The surface that the binder covers is a patch of β-strands edged by loops, on a tRNA-binding domain-containing protein from Metakinetoplastina. The strands offer a greasy floor, while the loops around it bring positive lysines and a few negative side chains. The binder is a minibinder, a small protein of 87 residues built from helices. Every structure and every binding effect described here is inferred by computation; none has been observed in an experiment.

Target sequence: MPSWVCLECEYGNEEGDTACAACEADRPTACQAVAAADDDDAYAHIHVGVVVECEDAPNTKLKRLKVNVGQGEPIPVVTAATNVKQGDHVVVACVGAEVKGETVTKTTVKGFPSQGMLCDAGMLGWVGGGAGAAVTLPESFAAGARPPSSRPRGNAA

Starting design: SEEEEEEQEIMFLMRQMIMSMGAGEFRRKVRRAAAERGLPVDSDEDLIRAAMLYAVEEYYEPGLAERYGISAAIARRLSRRFRRLRQ

This is the structural model for those sequences.
Amino acid sequence: MPSWVCLECEYGNEEGDTACAACEADRPTACQAVAAADDDDAYAHIHVGVVVECEDAPNTKLKRLKVNVGQGEPIPVVTAATNVKQGDHVVVACVGAEVKGETVTKTTVKGFPSQGMLCDAGMLGWVGGGAGAAVTLPESFAAGARPPSSRPRGNAA
Amino acid sequence: SEEEEEEQEIMFLMRQMIMSMGAGEFRRKVRRAAAERGLPVDSDEDLIRAAMLYAVEEYYEPGLAERYGISAAIARRLSRRFRRLRQ
Repeated sequence: MPSWVCLECEYGNEEGDTACAACEADRPTACQAVAAADDDDAYAHIHVGVVVECEDAPNTKLKRLKVNVGQGEPIPVVTAATNVKQGDHVVVACVGAEVKGETVTKTTVKGFPSQGMLCDAGMLGWVGGGAGAAVTLPESFAAGARPPSSRPRGNAA
Repeated sequence: SEEEEEEQEIMFLMRQMIMSMGAGEFRRKVRRAAAERGLPVDSDEDLIRAAMLYAVEEYYEPGLAERYGISAAIARRLSRRFRRLRQ
């Protein structure tokens, strides 16, 4: 549904609020755009991914993943989730994603680069999420797709 | 260096918990767990050290948590990055 305004491009959406033609050109006052962070795409930089490699890290419960997020080569992702395996469809908050006031950045953990974080239900705003468990999705959600705004029917995490 | 790797790992865990539940709820859980264990949370460094321990124990075996969660130098640096946990 709403989303809004995209910069220059996209067109006037509404959301209760009307931006001008050139979306950004003017829209939303910068303050209002920021204050309406809920009008920004809450899932900007958050994509469905398919785990193509999954290795345990020694002496930790961390896993070292390579995840295809639909954009070229799979990216490295470190995760503390214990329920993930190769082939799973997951949700990745890639570099630049902002979740609850924190921005995902490139980092290195135990010598392994990480260019994203696996989302759990709390990061996606879903009700009823298990803490610490990565969200998994049915295979019908392709790498690169936008994640659903609520838990799909069935037992996806 | 080893201290830098430890700090990066702890910061990763704390950020993930804040992204999952929000800073306010994370702070409340940290304070509750610290009270149950008798850990101090009166100063910013004490609170951050308790948060480091909480986050590491949620994801690692307890013996590893002792190694990671008690560095005063790391707690001092992280207290500046996680100011919202104070309030």

In the starting model, helix 1 of the binder does most of the work. Its Phe12 sits on the greasy floor, against the target's Leu62, Val78, Thr79, Val109 and Met117. Met19, two turns further along, reaches Val99, Val104, Met117, Met123 and the carbon chain of Glu102. Charged pairs surround this core: the binder's Glu9 with the target's Lys110, and the binder's Arg15 and Arg84 with the target's Glu102. Ser20 hydrogen-bonds to Lys100 through its backbone and to Asp120 through its side chain. From helix 3, Tyr59 rests on Ala80 and Tyr60 on Thr60, and the nearby loop residue Glu61 pairs with Lys61. This is the first working design. Each mutant below is built on the working design of its moment and compared with it.

The first mutant carries Q16I + Y59W, one mutation on helix 1 and one on helix 3. It is predicted to bind far worse, so the working design stays as it is. Before the change, Gln16 lies on the target's Met117 and Tyr59 on Ala80. Afterwards the model finds no placement it trusts, so there are no new contacts to read, and neither mutation can be singled out.

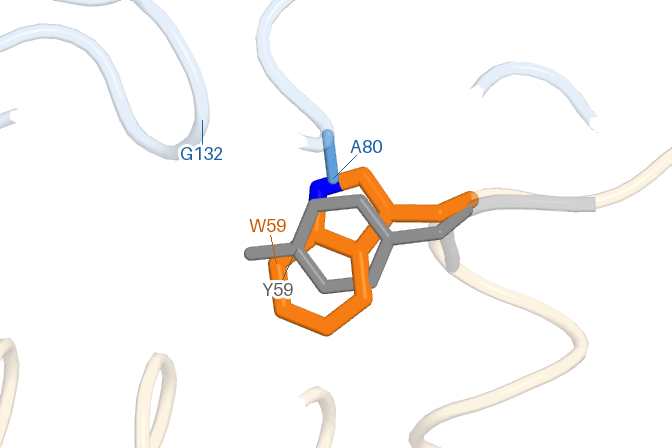
Y59W laid onto the earlier pose, with the old side chain gray, the new one orange, and the target's Ala80 and Gly132 blue. These views use one predicted model apiece and draw its polar contacts as dashes; the discussion ignores those that don't recur across predictions.

Next comes G22A + L64K, in a loop and in helix 4. This mutant is strongly disfavored by the calculation and is set aside. Gly22 only grazes the target's Lys100, and Leu64 has no lasting contact with the target at all. The mutant's pose is again unreliable. Lost contacts hardly explain so large a drop; perhaps a charged lysine in place of greasy Leu64 upsets the binder's own packing, but that is a guess.

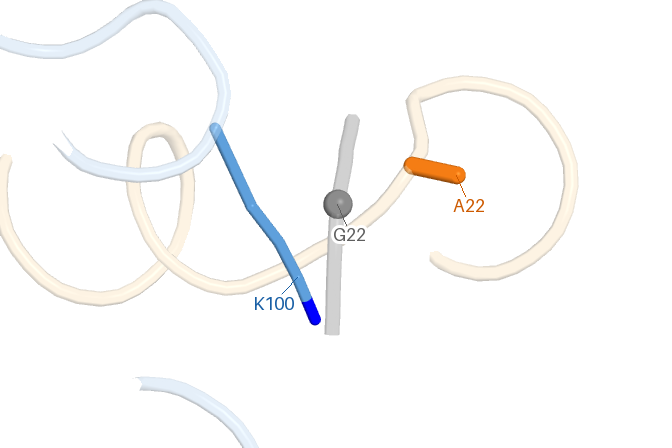
G22A laid onto the earlier pose, beside the target's Lys100.

The mutant F12Q + Y60S changes two aromatic residues, one at the center of helix 1's contact and one on helix 3. The calculation ranks it far below the working design, which is kept. Phe12 covers five target residues, most of them greasy, and Tyr60 covers Thr60. No dependable pose remains once both are replaced. A likely reason is that polar glutamine is a poor substitute for an aromatic ring on a greasy floor, though Y60S may share the blame.

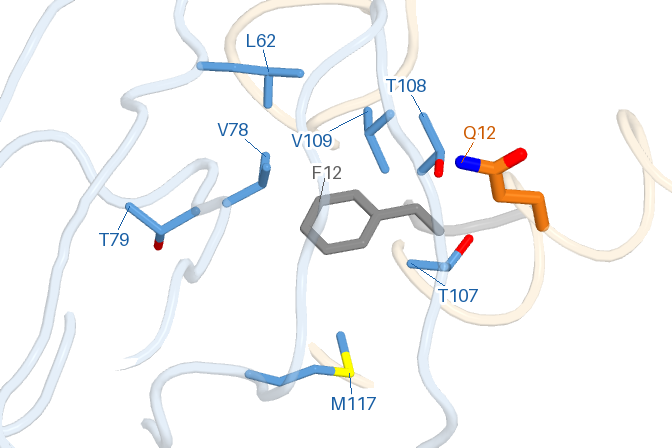
F12Q laid onto the earlier pose, among the target's Leu62, Val78, Thr79, Val109 and Met117.

In M19Q + Y59F, helix 1 and helix 3 are altered together. The mutant is predicted to bind worse and is not carried forward. Met19 gives up its broad greasy contact; Gln19 keeps only Met123 and adds a side-chain hydrogen bond to the backbone of Leu118. Phe59 still touches Ala80 and gains Leu62, but the whole binder shifts, and Phe12 loses Met117. One inference is that a single polar bond does not repay the greasy contact lost at position 19.

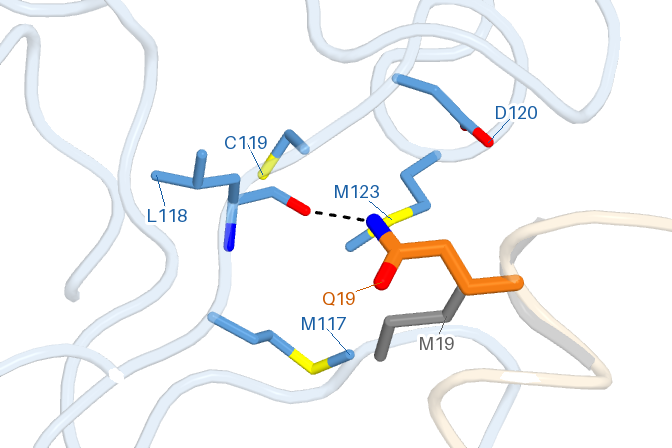
M19Q, with the old binder laid onto the new pose, near the target's Met117, Leu118, Asp120 and Met123.

Three mutations arrive together in Q8R + M19L + R84K: two on helix 1 and one on helix 5. The result is predicted to be far worse binding, and the working design is unchanged. Gln8 merely brushes Thr108, but Met19 is central, and Arg84 both pairs with Glu102 and hydrogen-bonds to the backbone of Gly101. The model offers no believable pose for the mutant. Leucine is greasy but shorter than methionine, and lysine keeps arginine's charge, so the cause cannot be assigned to one of them.

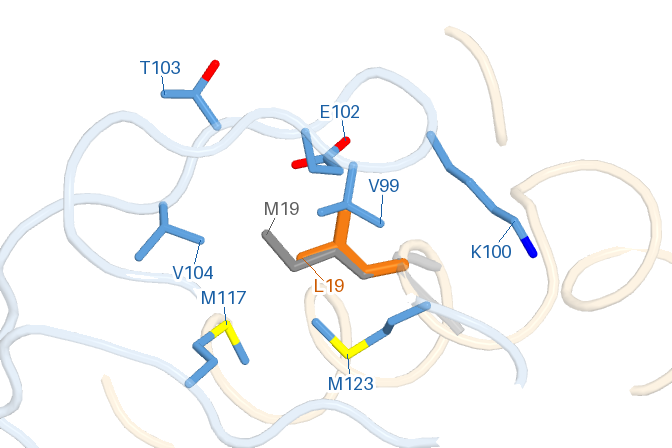
M19L laid onto the earlier pose, with the target's Val99, Glu102, Val104, Met117 and Met123.

The mutant M19F + M21P places both changes on helix 1. It is heavily disfavored by the calculation, and the working design remains. Met19 has the contacts already described, whereas Met21 scarcely touches Lys100. Here too the model gives no pose worth reading. Proline is known to disrupt helices, which may well be the main problem, so this mutant says little about phenylalanine at position 19.

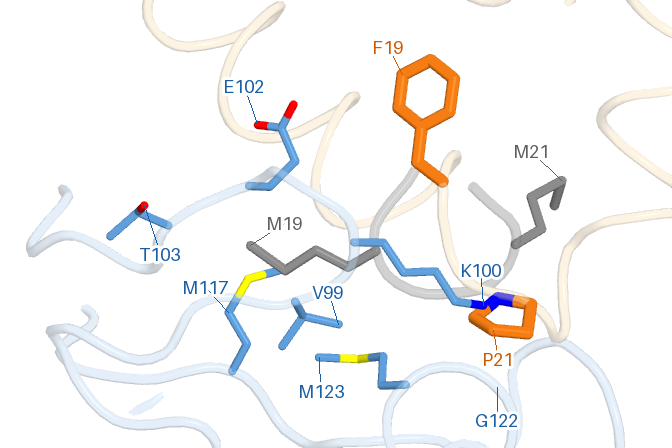
M19F + M21P laid onto the earlier pose, near the target's Val99, Lys100, Glu102, Met117 and Met123.

With R15Q + R49Y, a charge is removed from helix 1 and another from helix 3. This mutant is predicted to bind better, and it becomes the working design. Gln15 exchanges arginine's salt bridge with Glu102 for a hydrogen bond to the same residue, and it keeps the side-chain bond to the backbone of Thr103. Meanwhile the binder's Arg81, on helix 5, now pairs with Glu102. Perhaps an uncharged side chain at 15 leaves that negative charge to Arg81. Position 49 has no steady contact before or after, so its share is unknown.

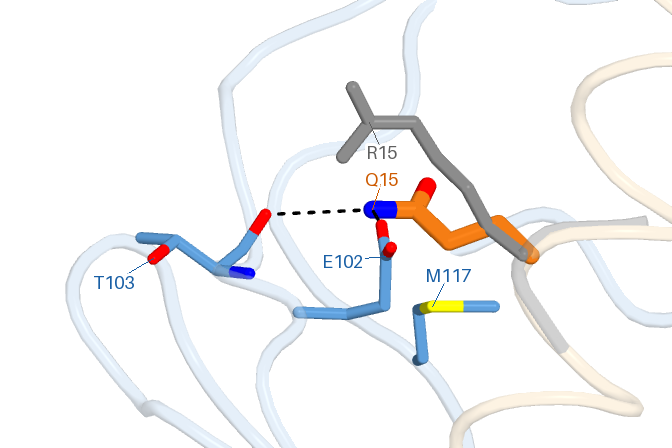
R15Q, with the target's Glu102, Thr103 and Met117.

On this new working design, Q8A + I18A trims two side chains of helix 1. The mutant is predicted to bind worse and is dropped. Ala18 still lies against Glu102, as Ile18 does, and Ala8 just grazes Thr108. The visible losses are elsewhere: Gln15 lets go of the backbone of Thr103, and Arg81 loses its salt bridge with Glu102. Why two small trims should have that effect is not clear from the contacts.

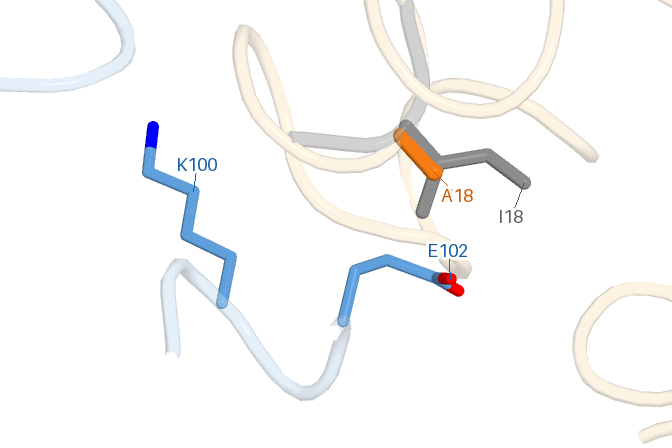
I18A, with the target's Lys100 and Glu102.

F12W + Q15R + Y68F alters helix 1 twice and helix 4 once. It is predicted to bind far worse, and the working design stands. Trp12 still covers Leu62, Val78 and Val109 but loses Thr79 and Met117. Arg15 regains its salt bridge with Glu102, while Arg81 loses its own. The pose also moves, and Met19 comes away from Met123. Tryptophan is greasy but larger than phenylalanine, so poor fit is a fair inference, although three mutations act at once.

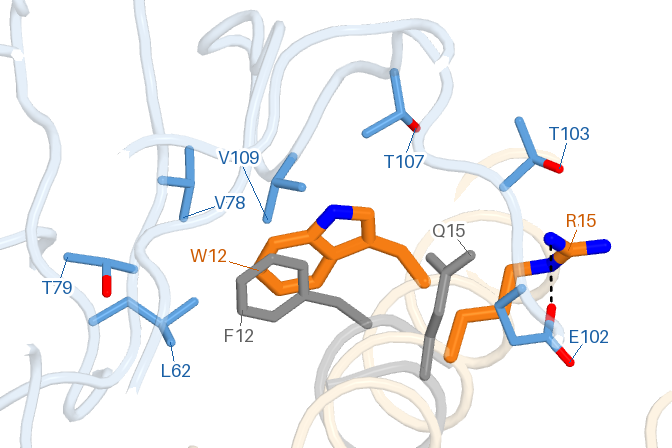
F12W + Q15R, among the target's Leu62, Val78, Glu102, Thr107 and Val109.

Another pair on helix 1 is F12T + Q15K. The calculation places this mutant far below the working design, which does not change. Phe12 lies over Val78, Thr79, Val109 and Met117, and Gln15 bonds to Glu102 and the backbone of Thr103. With both replaced, the model cannot settle the binder convincingly. Small threonine lacks the greasy area of an aromatic ring, a probable cause that Q15K leaves unproven.

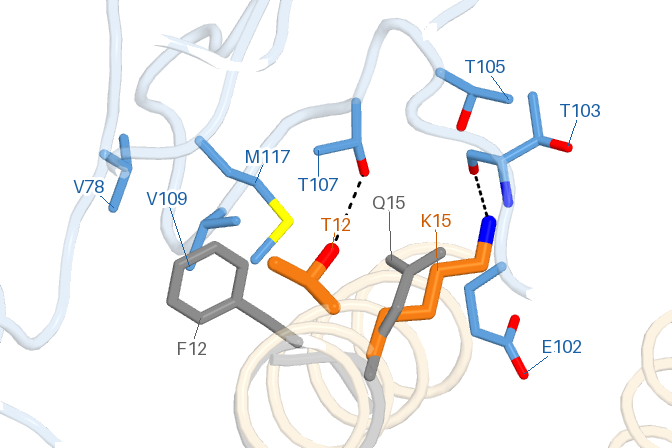
F12T + Q15K, with the target's Val78, Glu102, Thr103, Val109 and Met117.

I18E + R81L changes the charges facing the target's Glu102 from helix 1 and helix 5. The mutant is predicted to bind far worse and is rejected. Glu18 sits close to Glu102, where Ile18 had lain against it, and Leu81 no longer makes the salt bridge that Arg81 did. Gln15 loses its contacts as well. The simplest inference is electrostatic: one mutation adds a like charge near Glu102 and the other removes an opposite one.

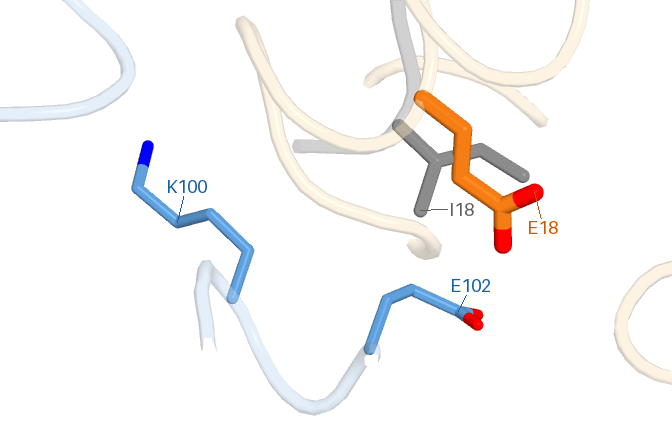
I18E, facing the target's Lys100 and Glu102.

Q15N + Y60L + Y68F touches helices 1, 3 and 4. It is predicted to bind far worse, so nothing is carried forward. Asn15, one carbon shorter than glutamine, has no steady contact with the target, and the Arg81 salt bridge disappears too. Leu60 barely meets Lys61, on which Tyr60 had rested. The shorter reach at 15 may matter, but the three mutations cannot be separated.

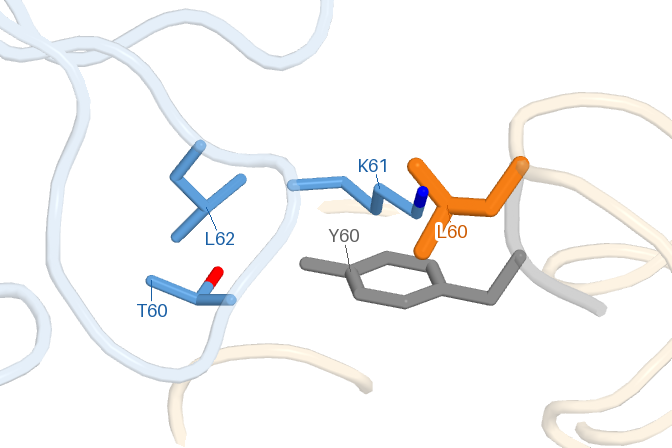
Y60L, with the target's Thr60, Lys61 and Leu62.

In Q15R + R37K + E61D, helix 1, helix 2 and a loop each change. The mutant is predicted to bind worse, and the working design is retained. Arg15 bonds to the backbone of Thr103 but no longer to Glu102, and Arg81 loses its salt bridge. Asp61 gains one with Lys61, evidently not enough to compensate. Residue 37 has no steady contact in either form. As before, Arg81 seems to lose its partner when arginine occupies position 15.

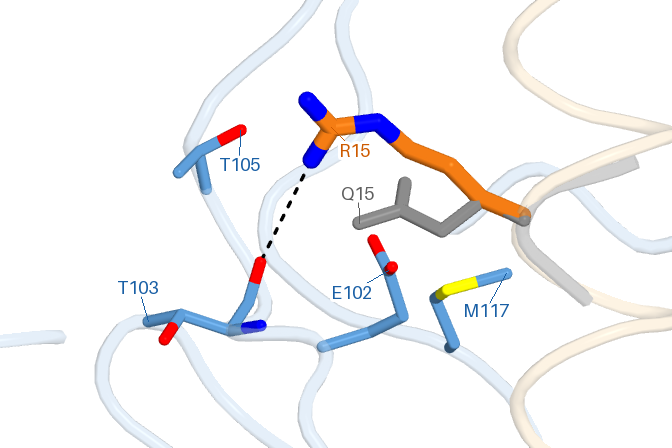
Q15R, with the target's Glu102, Thr103 and Met117.

Q8E + E61G + S79V alters helix 1, a loop and helix 5. This mutant is favored by the calculation and becomes the working design. Gln8 had only grazed Thr108 and Lys110; Glu8 hydrogen-bonds through its side chain to the backbone of Lys110. The binder's Glu5 also comes to rest on Lys110. Negative side chains plausibly suit this positive edge. Gly61 and Val79 make no steady contact, so whether they help is unresolved.

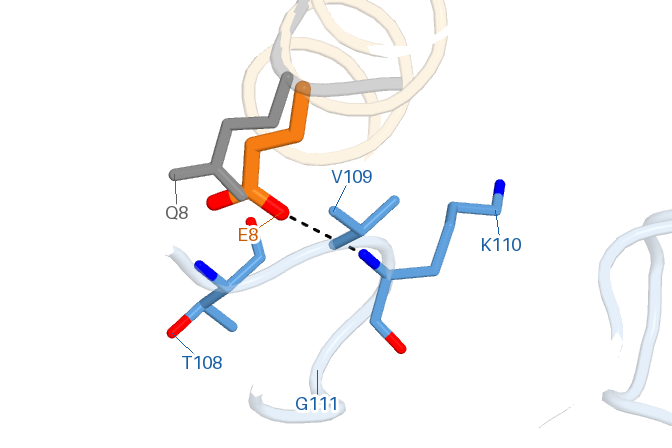
Q8E, with the target's Thr108, Val109, Lys110 and Gly111.

All three mutations in E5Q + Q15E + S20Q fall on helix 1. The mutant is predicted to bind worse and goes no further. Gln5 still lies on Lys110. Glu15, however, keeps no steady contact, and Arg81 loses Glu102. Gln20 leans on Asp120 and Met123 but gives up both of Ser20's hydrogen bonds. A second negative charge facing Glu102 is one likely fault, with S20Q a possible other.

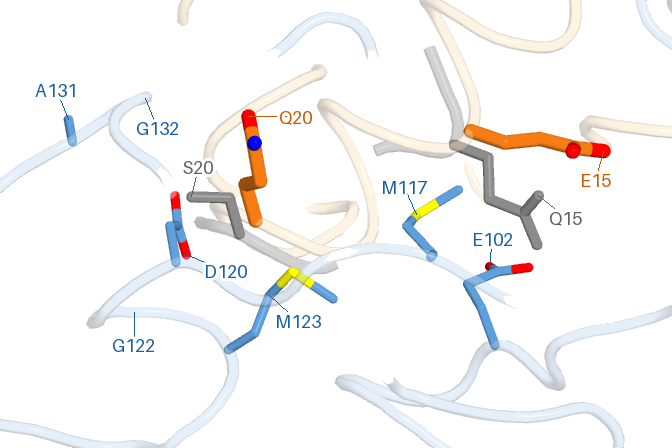
S20Q + Q15E, with the target's Glu102, Met117, Asp120 and Met123.

F12Y + Y59R changes the central aromatic residue of helix 1 and a tyrosine on helix 3. It is predicted to bind better and replaces the working design. Tyr12 keeps most of Phe12's greasy contact, losing Val78, and its side chain adds a hydrogen bond to the backbone of Ala80. Arg59 gives up Tyr59's contacts with Lys61, Leu62 and Ala80 and only grazes Asp120. Tyrosine probably suits the site by pairing an aromatic ring with a polar group, though Y59R is not tested apart.

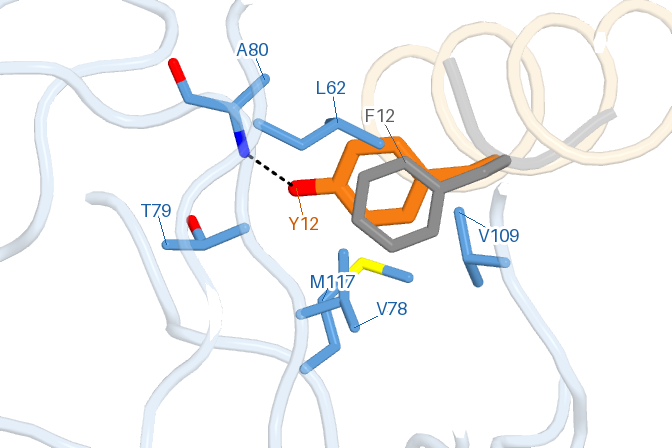
F12Y, among the target's Leu62, Val78, Thr79, Ala80, Val109 and Met117.

No mutant follows, so this working design is the best overall, and it is predicted to bind far better than the starting design. It carries Q8E, F12Y, R15Q, R49Y, Y59R, E61G and S79V.

Final design: SEEEEEEEEIMYLMQQMIMSMGAGEFRRKVRRAAAERGLPVDSDEDLIYAAMLYAVEERYGPGLAERYGISAAIARRLVRRFRRLRQ

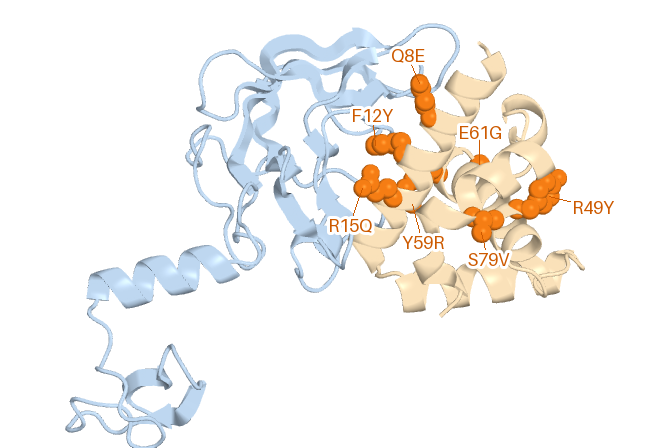
The whole final complex, target pale blue and binder pale orange, with the side chains that differ from the start as orange spheres.

What, then, does this target want from a binder? The predictions favor a helix whose middle fills the greasy floor. Position 12 calls for an aromatic residue of the right size: tyrosine and phenylalanine serve, while glutamine, threonine and the larger tryptophan all appear in disfavored mutants. Position 19 favors methionine; glutamine, leucine and phenylalanine each fare worse there, though always alongside other mutations.

Around the target's Glu102, the predictions favor glutamine at 15, with positive Arg81 and Arg84 close by. Arginine, lysine, asparagine and glutamate at 15 all come out behind glutamine, but never in isolation. Extra negative charge here, as at 15 or 18, is best avoided. Near the target's Lys110, negative residues suit the site: Glu9 forms a salt bridge, Glu5 lies alongside, and Glu8 bonds to the backbone. Ser20, small and polar, is worth keeping for its bonds to Lys100 and Asp120.

Helix 3 is less clear. Tyr60 rests on Lys61, and both mutants that replace it do far worse, in company with other changes. Tyr59 seems replaceable by arginine, at least beside Tyr12, while tryptophan and phenylalanine there come only in losing combinations. Finally, proline within helix 1 is a poor bet, and a residue that never touches the target, such as Leu64, is not automatically safe to change.